Client: A tryptophan sits amid the site on my target, a CENP-V/GFA domain-containing protein. How should a minibinder fit around it?

Target: MIYQGSCHCGAITFEVEAPDEVEVENCNCSICNMSGFLHLIVPQHHFRLISGADNITTYTFNTGVAKHTFCKTCGIKPFYIPRSNPDGVDVNLRCLTPQPKAVKIVAFDGQNWEQHAYTLAHKSL

Starting binder: GLREFIEWLFAPFPPGATLEERLEERSYRMSFLAQYMFSRVQKEYRAGGGSPELKAALERLKRLAQAYAERYLALRARNLAARRQ

The two are predicted to dock like this:
Amino acid sequence: MIYQGSCHCGAITFEVEAPDEVEVENCNCSICNMSGFLHLIVPQHHFRLISGADNITTYTFNTGVAKHTFCKTCGIKPFYIPRSNPDGVDVNLRCLTPQPKAVKIVAFDGQNWEQHAYTLAHKSL
Amino acid sequence: GLREFIEWLFAPFPPGATLEERLEERSYRMSFLAQYMFSRVQKEYRAGGGSPELKAALERLKRLAQAYAERYLALRARNLAARRQ
Repeated sequence: MIYQGSCHCGAITFEVEAPDEVEVENCNCSICNMSGFLHLIVPQHHFRLISGADNITTYTFNTGVAKHTFCKTCGIKPFYIPRSNPDGVDVNLRCLTPQPKAVKIVAFDGQNWEQHAYTLAHKSL
Repeated sequence: GLREFIEWLFAPFPPGATLEERLEERSYRMSFLAQYMFSRVQKEYRAGGGSPELKAALERLKRLAQAYAERYLALRARNLAARRQ
């Protein structure tokens, strides 16, 4: 199914192909917790940016493998490139319309990310 | 945990994987190892008052993590294209 996504102000818009029933991660690391992000990881070819490329600001830290992307107008983080799946896109479920018919939210221990993140590798295949 | 991560790092490659697919998977695992080592060295750097040796190690580990992630992406793109052919 194709979902429509955006930031709050509408400057950034995108499409995501995902199943009707999805599993998303709720990560307890500081940046994920601060942004309220529900992780829907998809392969890159399931993601299409429609508008707003020039309205994206990028933040990196530590190794810089992850690319944390925000709307520079409203501050929403609608998606980013995660460390676990640099070949994919990590989409914030909260930014999609409509919501998937069924959502399973699983806790993910991002405070010990290095020991667990490899279990997410399959999600961008 | 740490034991399971180490076991994953050394796990055999999927049966039937080509050389290029094995290089892709190895690059992926090495990126995770570099990121794990970065995290461990960073804790020591912060606890020890910020020695220049540990700071240099952090910069090297950052570059290694990035290099392996970039290599993984390049190999993955090639291997996906080959599967479609």

Consultant: That is the target's Trp113, which the second of the binder's three helices covers. The first helix meets the target's Gln115 and Tyr118, and the third lies along loops bearing Thr63, Val65, Pro86 and Asp87. Every structure and binding effect here, however believable, is computed rather than measured.

Client: The first mutant is F32M. The binder's Phe32 rests against the target's Ser84, Trp113, Ala117 and Tyr118. What happens?

Consultant: The predicted effect is positive, so this becomes the best design so far. Met32 only grazes the target's Arg83, Ser84, Trp113 and Ala117, while the binder's Tyr36 gains contact with Gln115. A flexible chain may let the helix settle more comfortably than a rigid ring does.

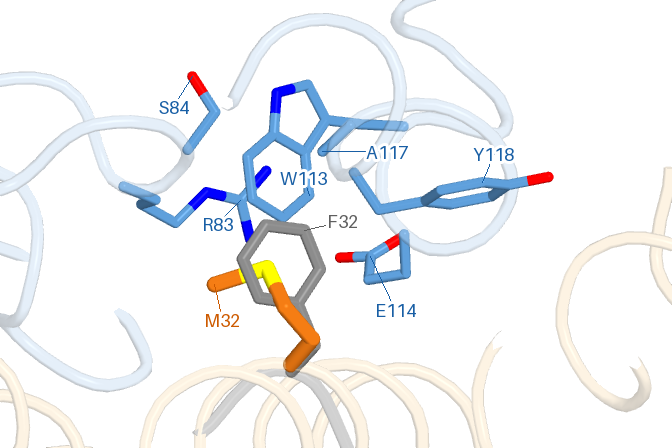
F32M near the target's Ser84, Trp113, Ala117 and Tyr118, with the old side chain gray, the new one orange and target residues blue. These views use one predicted model apiece and draw its polar contacts as dashes; the discussion ignores those that don't recur across predictions.

Client: What about L2E, E4W and S39N together? In the binder, Leu2's backbone hydrogen-bonds to the target's Gln115, Glu4 brushes Tyr118, and Ser39 touches Glu114.

Consultant: Their predicted effect is neutral, and they are not kept. Trp4 lies against Tyr118 and Asn39 hydrogen-bonds to the target's Arg83 and Glu114, but Glu2 loses the backbone bond. Gains and losses may cancel.

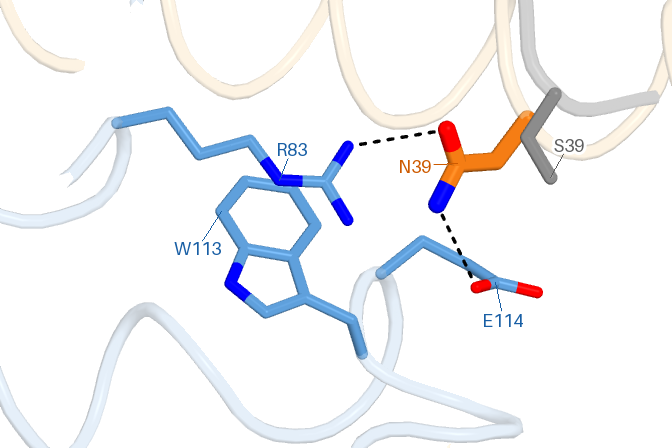
S39N with the target's Arg83, Trp113 and Glu114.

Client: And A65K? The binder's Ala65, on the third helix, sits against the target's Thr63.

Consultant: Here the predicted effect is strongly negative, and the edit is dropped. No reliable binding arrangement emerges. Alanine probably lets the helix approach this loop closely, leaving too little room for lysine.

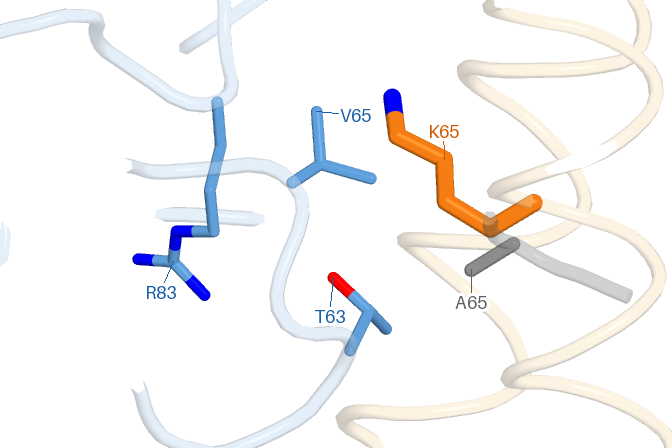
A65K with the target's Thr63, Val65 and Arg83.

Client: Take W8F, Q35S and Y72L. The binder's Trp8 touches the target's Tyr118, and Gln35 touches Val65, Arg83 and Trp113. Its Tyr72 lies on Pro86 and Asp87, hydrogen-bonding to the latter.

Consultant: The set has a negative predicted effect and is discarded. Phe8 still meets Tyr118, but Ser35 trades its packing for a hydrogen bond to Arg83, and Leu72 retains only Pro86. Smaller side chains probably leave the surface less well covered, though no single edit can be blamed.

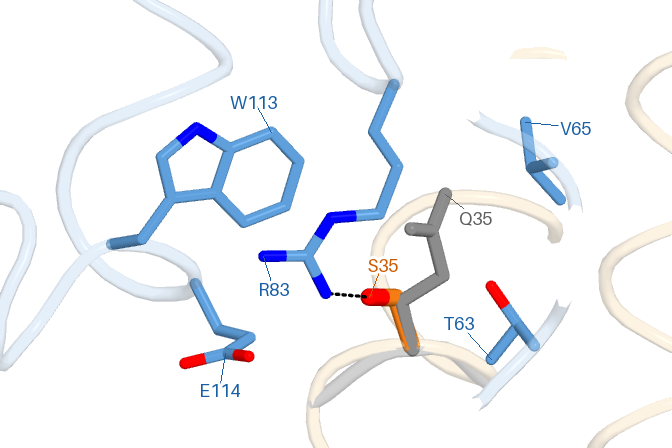
Q35S with the target's Val65, Arg83 and Trp113.

Client: How does R46Q fare? The binder's Arg46 just reaches the target's Asn62.

Consultant: The predicted effect is negligible, so arginine stays. Gln46 makes no lasting contact, which suggests that the original one contributes little.

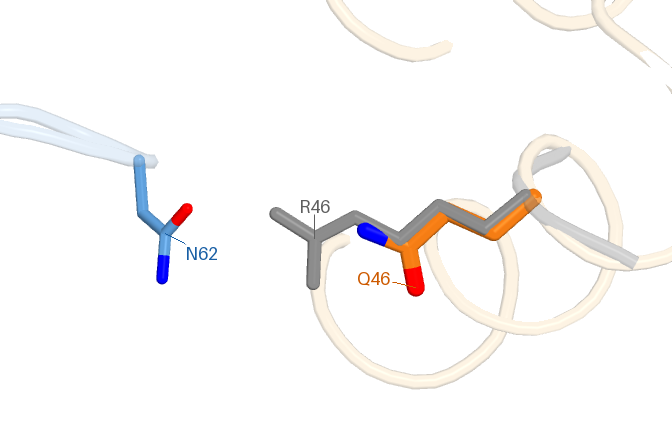
R46Q beside the target's Asn62.

Client: Now R76I. The binder's Arg76 lies against the target's Asp87 and forms a salt bridge with it.

Consultant: This mutant's predicted effect is neutral, and it is set aside. Ile76 loses hold of the target, while the binder's Met32 settles onto Trp113 and Ala117. Those gains may compensate, or the bridge may be worth little, as is common where water competes for charges.

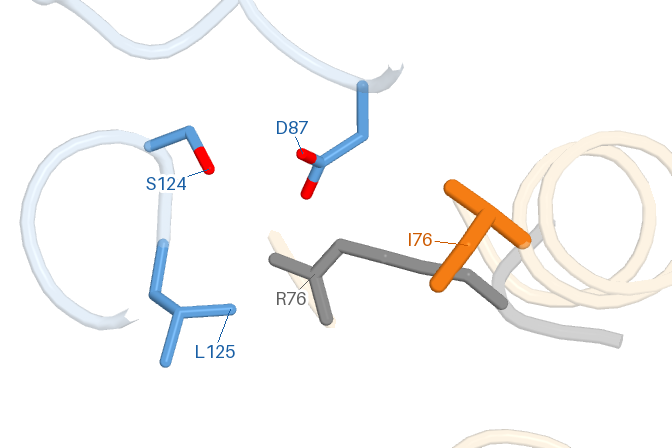
R76I with the target's Asp87, Ser124 and Leu125.

Client: What of R78E? The binder's Arg78, on the third helix, has no regular partner on the target.

Consultant: Reversing that charge has no appreciable predicted effect, and the edit is left out. Glu78 is also clear of the target, presumably too distant for its charge to matter.

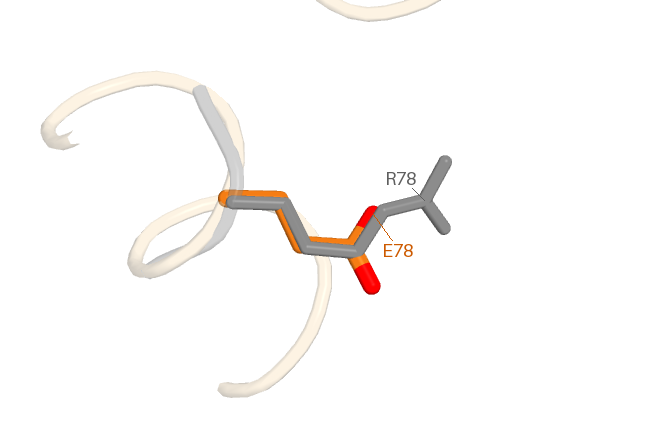
R78E, with no target residue near enough to draw.

Client: Next is A69T, where the binder's Ala69 touches the target's Val65.

Consultant: A positive predicted effect makes this the best design so far, alongside F32M. Thr69 keeps Val65 and also reaches the target's Pro86. Its short branch plausibly fills spare room between these nonpolar side chains.

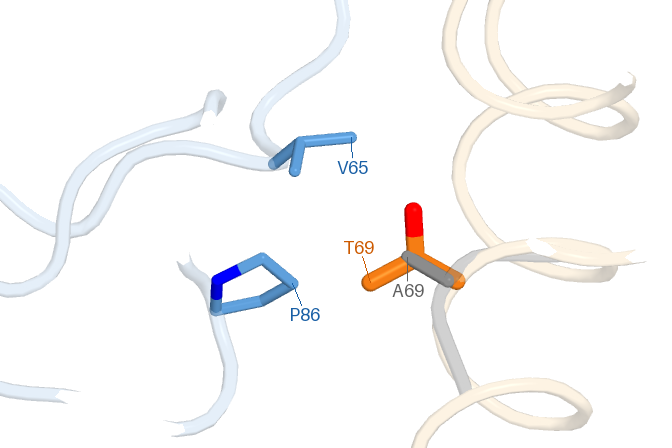
A69T with the target's Val65 and Pro86.

Client: Consider F5W, Y28L and K62L. The binder's Phe5 contacts the target's Gln115 and Tyr118. Its Tyr28 touches Tyr118 and Ala121 and hydrogen-bonds to Ser84's backbone, and its Lys62 rests on Thr63.

Consultant: The predicted effect is sharply negative, and none is kept. The mutant finds no dependable placement on the target. Tryptophan might crowd its neighbours, and leucine cannot supply Tyr28's hydroxyl or Lys62's reach, but these possibilities cannot be separated.

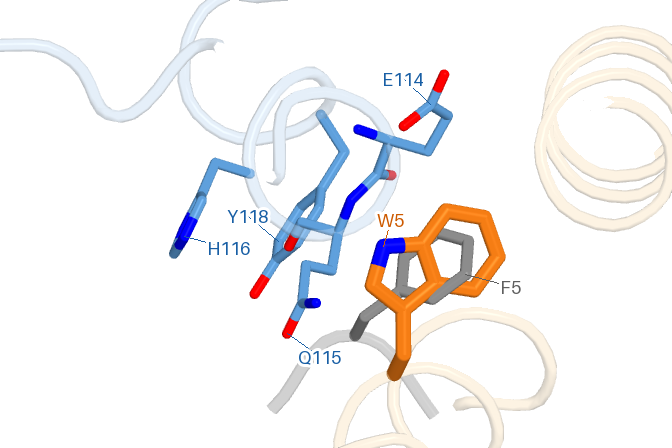
F5W laid onto the earlier design's pose, with the target's Glu114, Gln115, His116 and Tyr118.

Client: What does K62Y do alone, again replacing the binder's lysine against the target's Thr63?

Consultant: It too has a strongly negative predicted effect, so lysine remains. There is no trustworthy arrangement from which to read contacts. Both mutants lacking this lysine fare badly, suggesting that its slender, flexible chain or its charge suits the loop, although only tyrosine is examined alone.

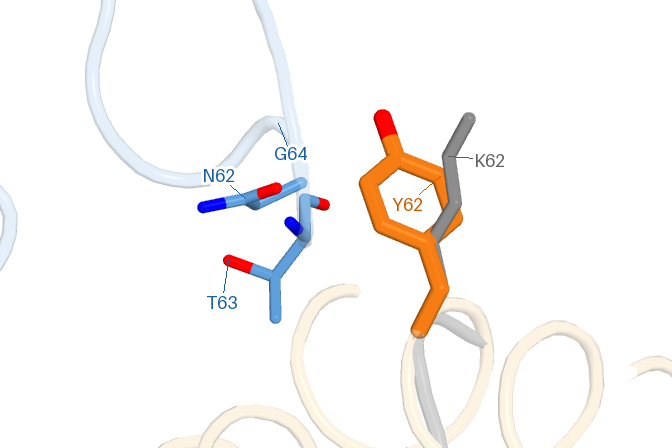
K62Y laid onto the earlier design's pose, with the target's Asn62, Thr63 and Gly64.

Client: And L80I? The binder's Leu80, late in the third helix, has no sustained contact with the target.

Consultant: The predicted effect is neutral, and leucine stays. Ile80 makes none either, as might be expected for a similar side chain outside the interface.

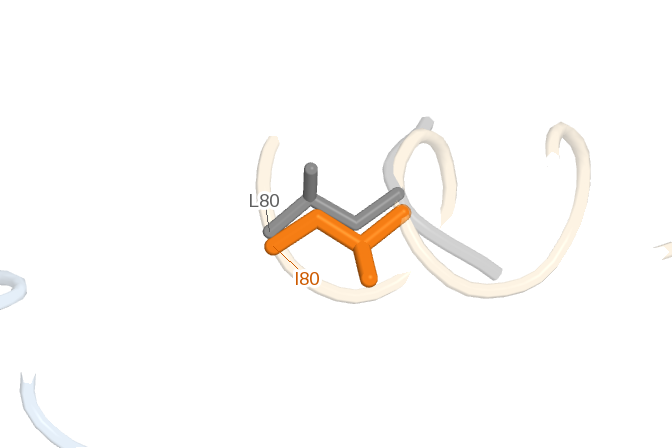
L80I, with no target residue close enough to show.

Client: Suppose E24A is paired with S39D. The binder's Glu24 is clear of the target, while its Ser39 touches the target's Glu114.

Consultant: Together their predicted effect is positive, and both join the best design so far. Ala24 remains out of contact. Asp39 forms a salt bridge with the target's Arg83, despite sitting close to the like charge of Glu114. The binder's Met32 also nestles against Trp113 and Ala117, while the first helix loses contacts with Gln115. The bridge may offer something that the earlier, uncharged Asn39 cannot, but neither substitution is isolated.

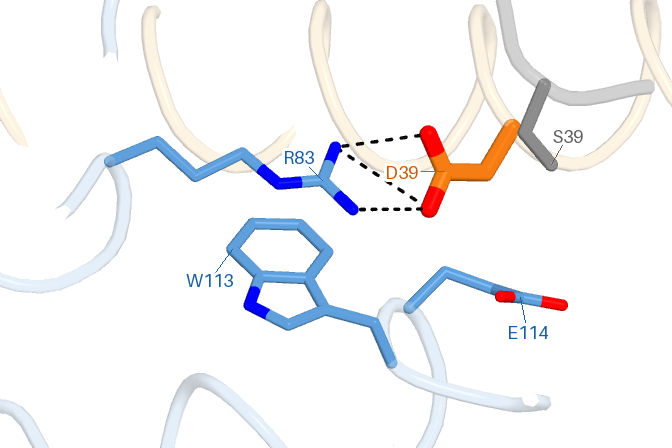
S39D with the target's Arg83, Trp113 and Glu114.

Client: What about R46K, at the binder arginine that skims the target's Asn62?

Consultant: Again the predicted effect is negligible, and the edit is not adopted. Lys46 loses that faint contact, as glutamine does, so this position appears tolerant with or without a charge.

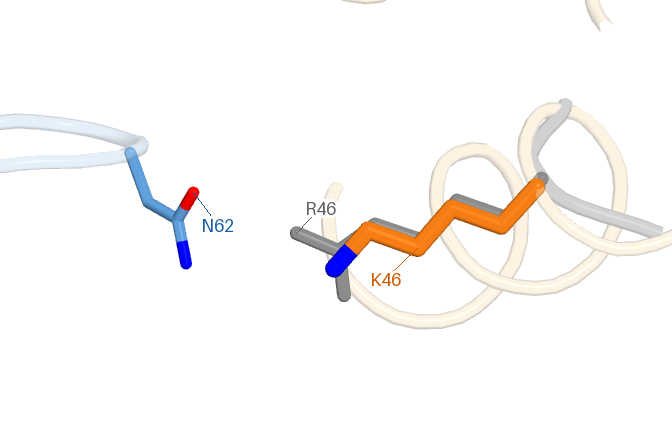
R46K beside the target's Asn62.

Client: How do E20S, R26I and V41T fare together? The binder's Glu20, Arg26 and Val41 are on the second helix, and none consistently touches the target.

Consultant: For this mutant the predicted effect is positive, so all three enter the best design so far. The new residues do not engage the target either, though the binder's Gly1 gains a backbone-to-backbone hydrogen bond with the target's Gln115. The helices may shift subtly, but the contacts do not really explain the gain.

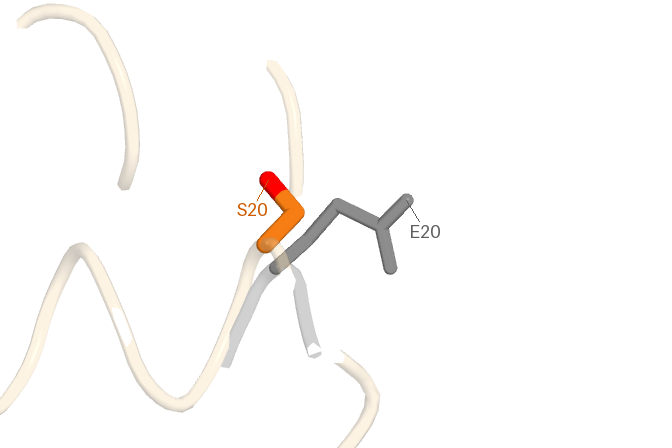
E20S, with no target residue within drawing range.

Client: Then E4R? The binder's Glu4 now lies against the target's Tyr118.

Consultant: Its predicted effect is neutral, so glutamate stays. Arg4 also lies against Tyr118, and the binder's Gly1 loses its bond to Gln115. With tryptophan making this contact earlier too, the ring seems to accept varied neighbours.

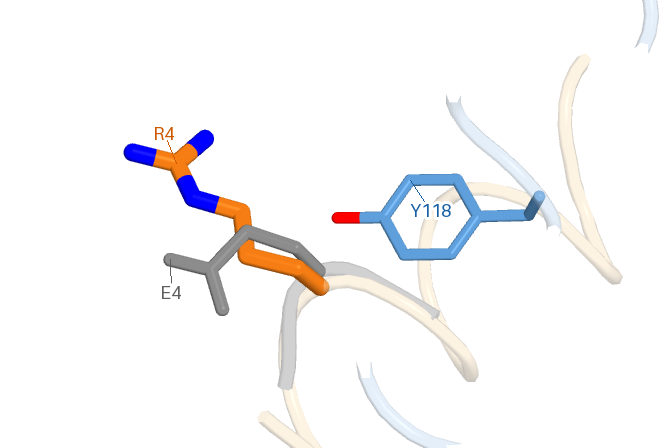
E4R beside the target's Tyr118.

Client: And Q42N? The binder's Gln42 hydrogen-bonds to the target's Asn62.

Consultant: The predicted effect is essentially nil, and glutamine is retained. The shorter Asn42 hardly reaches Asn62, suggesting that this hydrogen bond adds little.

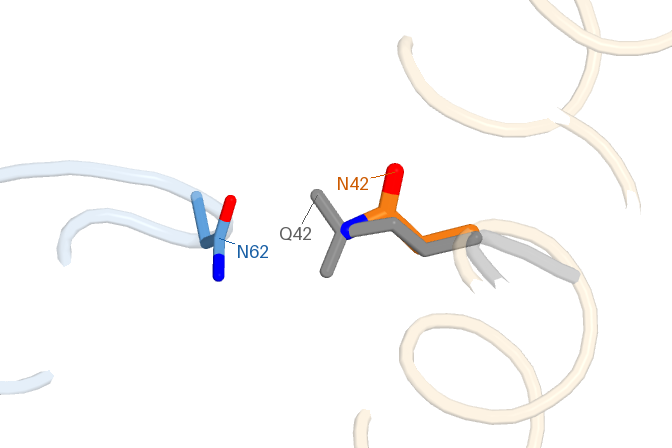
Q42N beside the target's Asn62.

Client: Which design comes out best overall?

Consultant: The one combining F32M, A69T, E24A, S39D, E20S, R26I and V41T. Its predicted binding is far better than the starting design's, and its modelled interface is a confident one.

Final binder: GLREFIEWLFAPFPPGATLSERLAEISYRMSMLAQYMFDRTQKEYRAGGGSPELKAALERLKRLAQAYTERYLALRARNLAARRQ

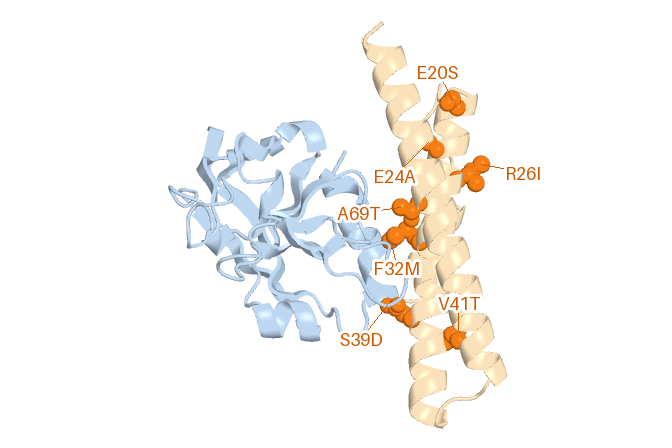
The final complex, with the target pale blue, the binder pale orange and side chains that differ from the start as orange spheres.

Client: So what does this target want from a binder?

Consultant: The predictions favor flexible, nonpolar methionine at binder position 32, over the target's Trp113 and Ala117, and threonine at 69, against Val65 and Pro86. Beside the target's Thr63, they favor a small residue at 65 and lysine at 62. Aspartate at 39, pairing with the target's Arg83, is supported only together with E24A.

On evidence from grouped edits, they also favor keeping the binder's Phe5 and Trp8 against Tyr118, Tyr28 bonded to Ser84's backbone, Gln35 spanning Val65, Arg83 and Trp113, and Tyr72 bonded to Asp87. Binder positions 4, 42, 46, 76, 78 and 80 tolerate the substitutions examined, even where a hydrogen bond or salt bridge disappears. The changes to avoid are added bulk beside the target's Thr63 loop and shrinking several interface side chains at once.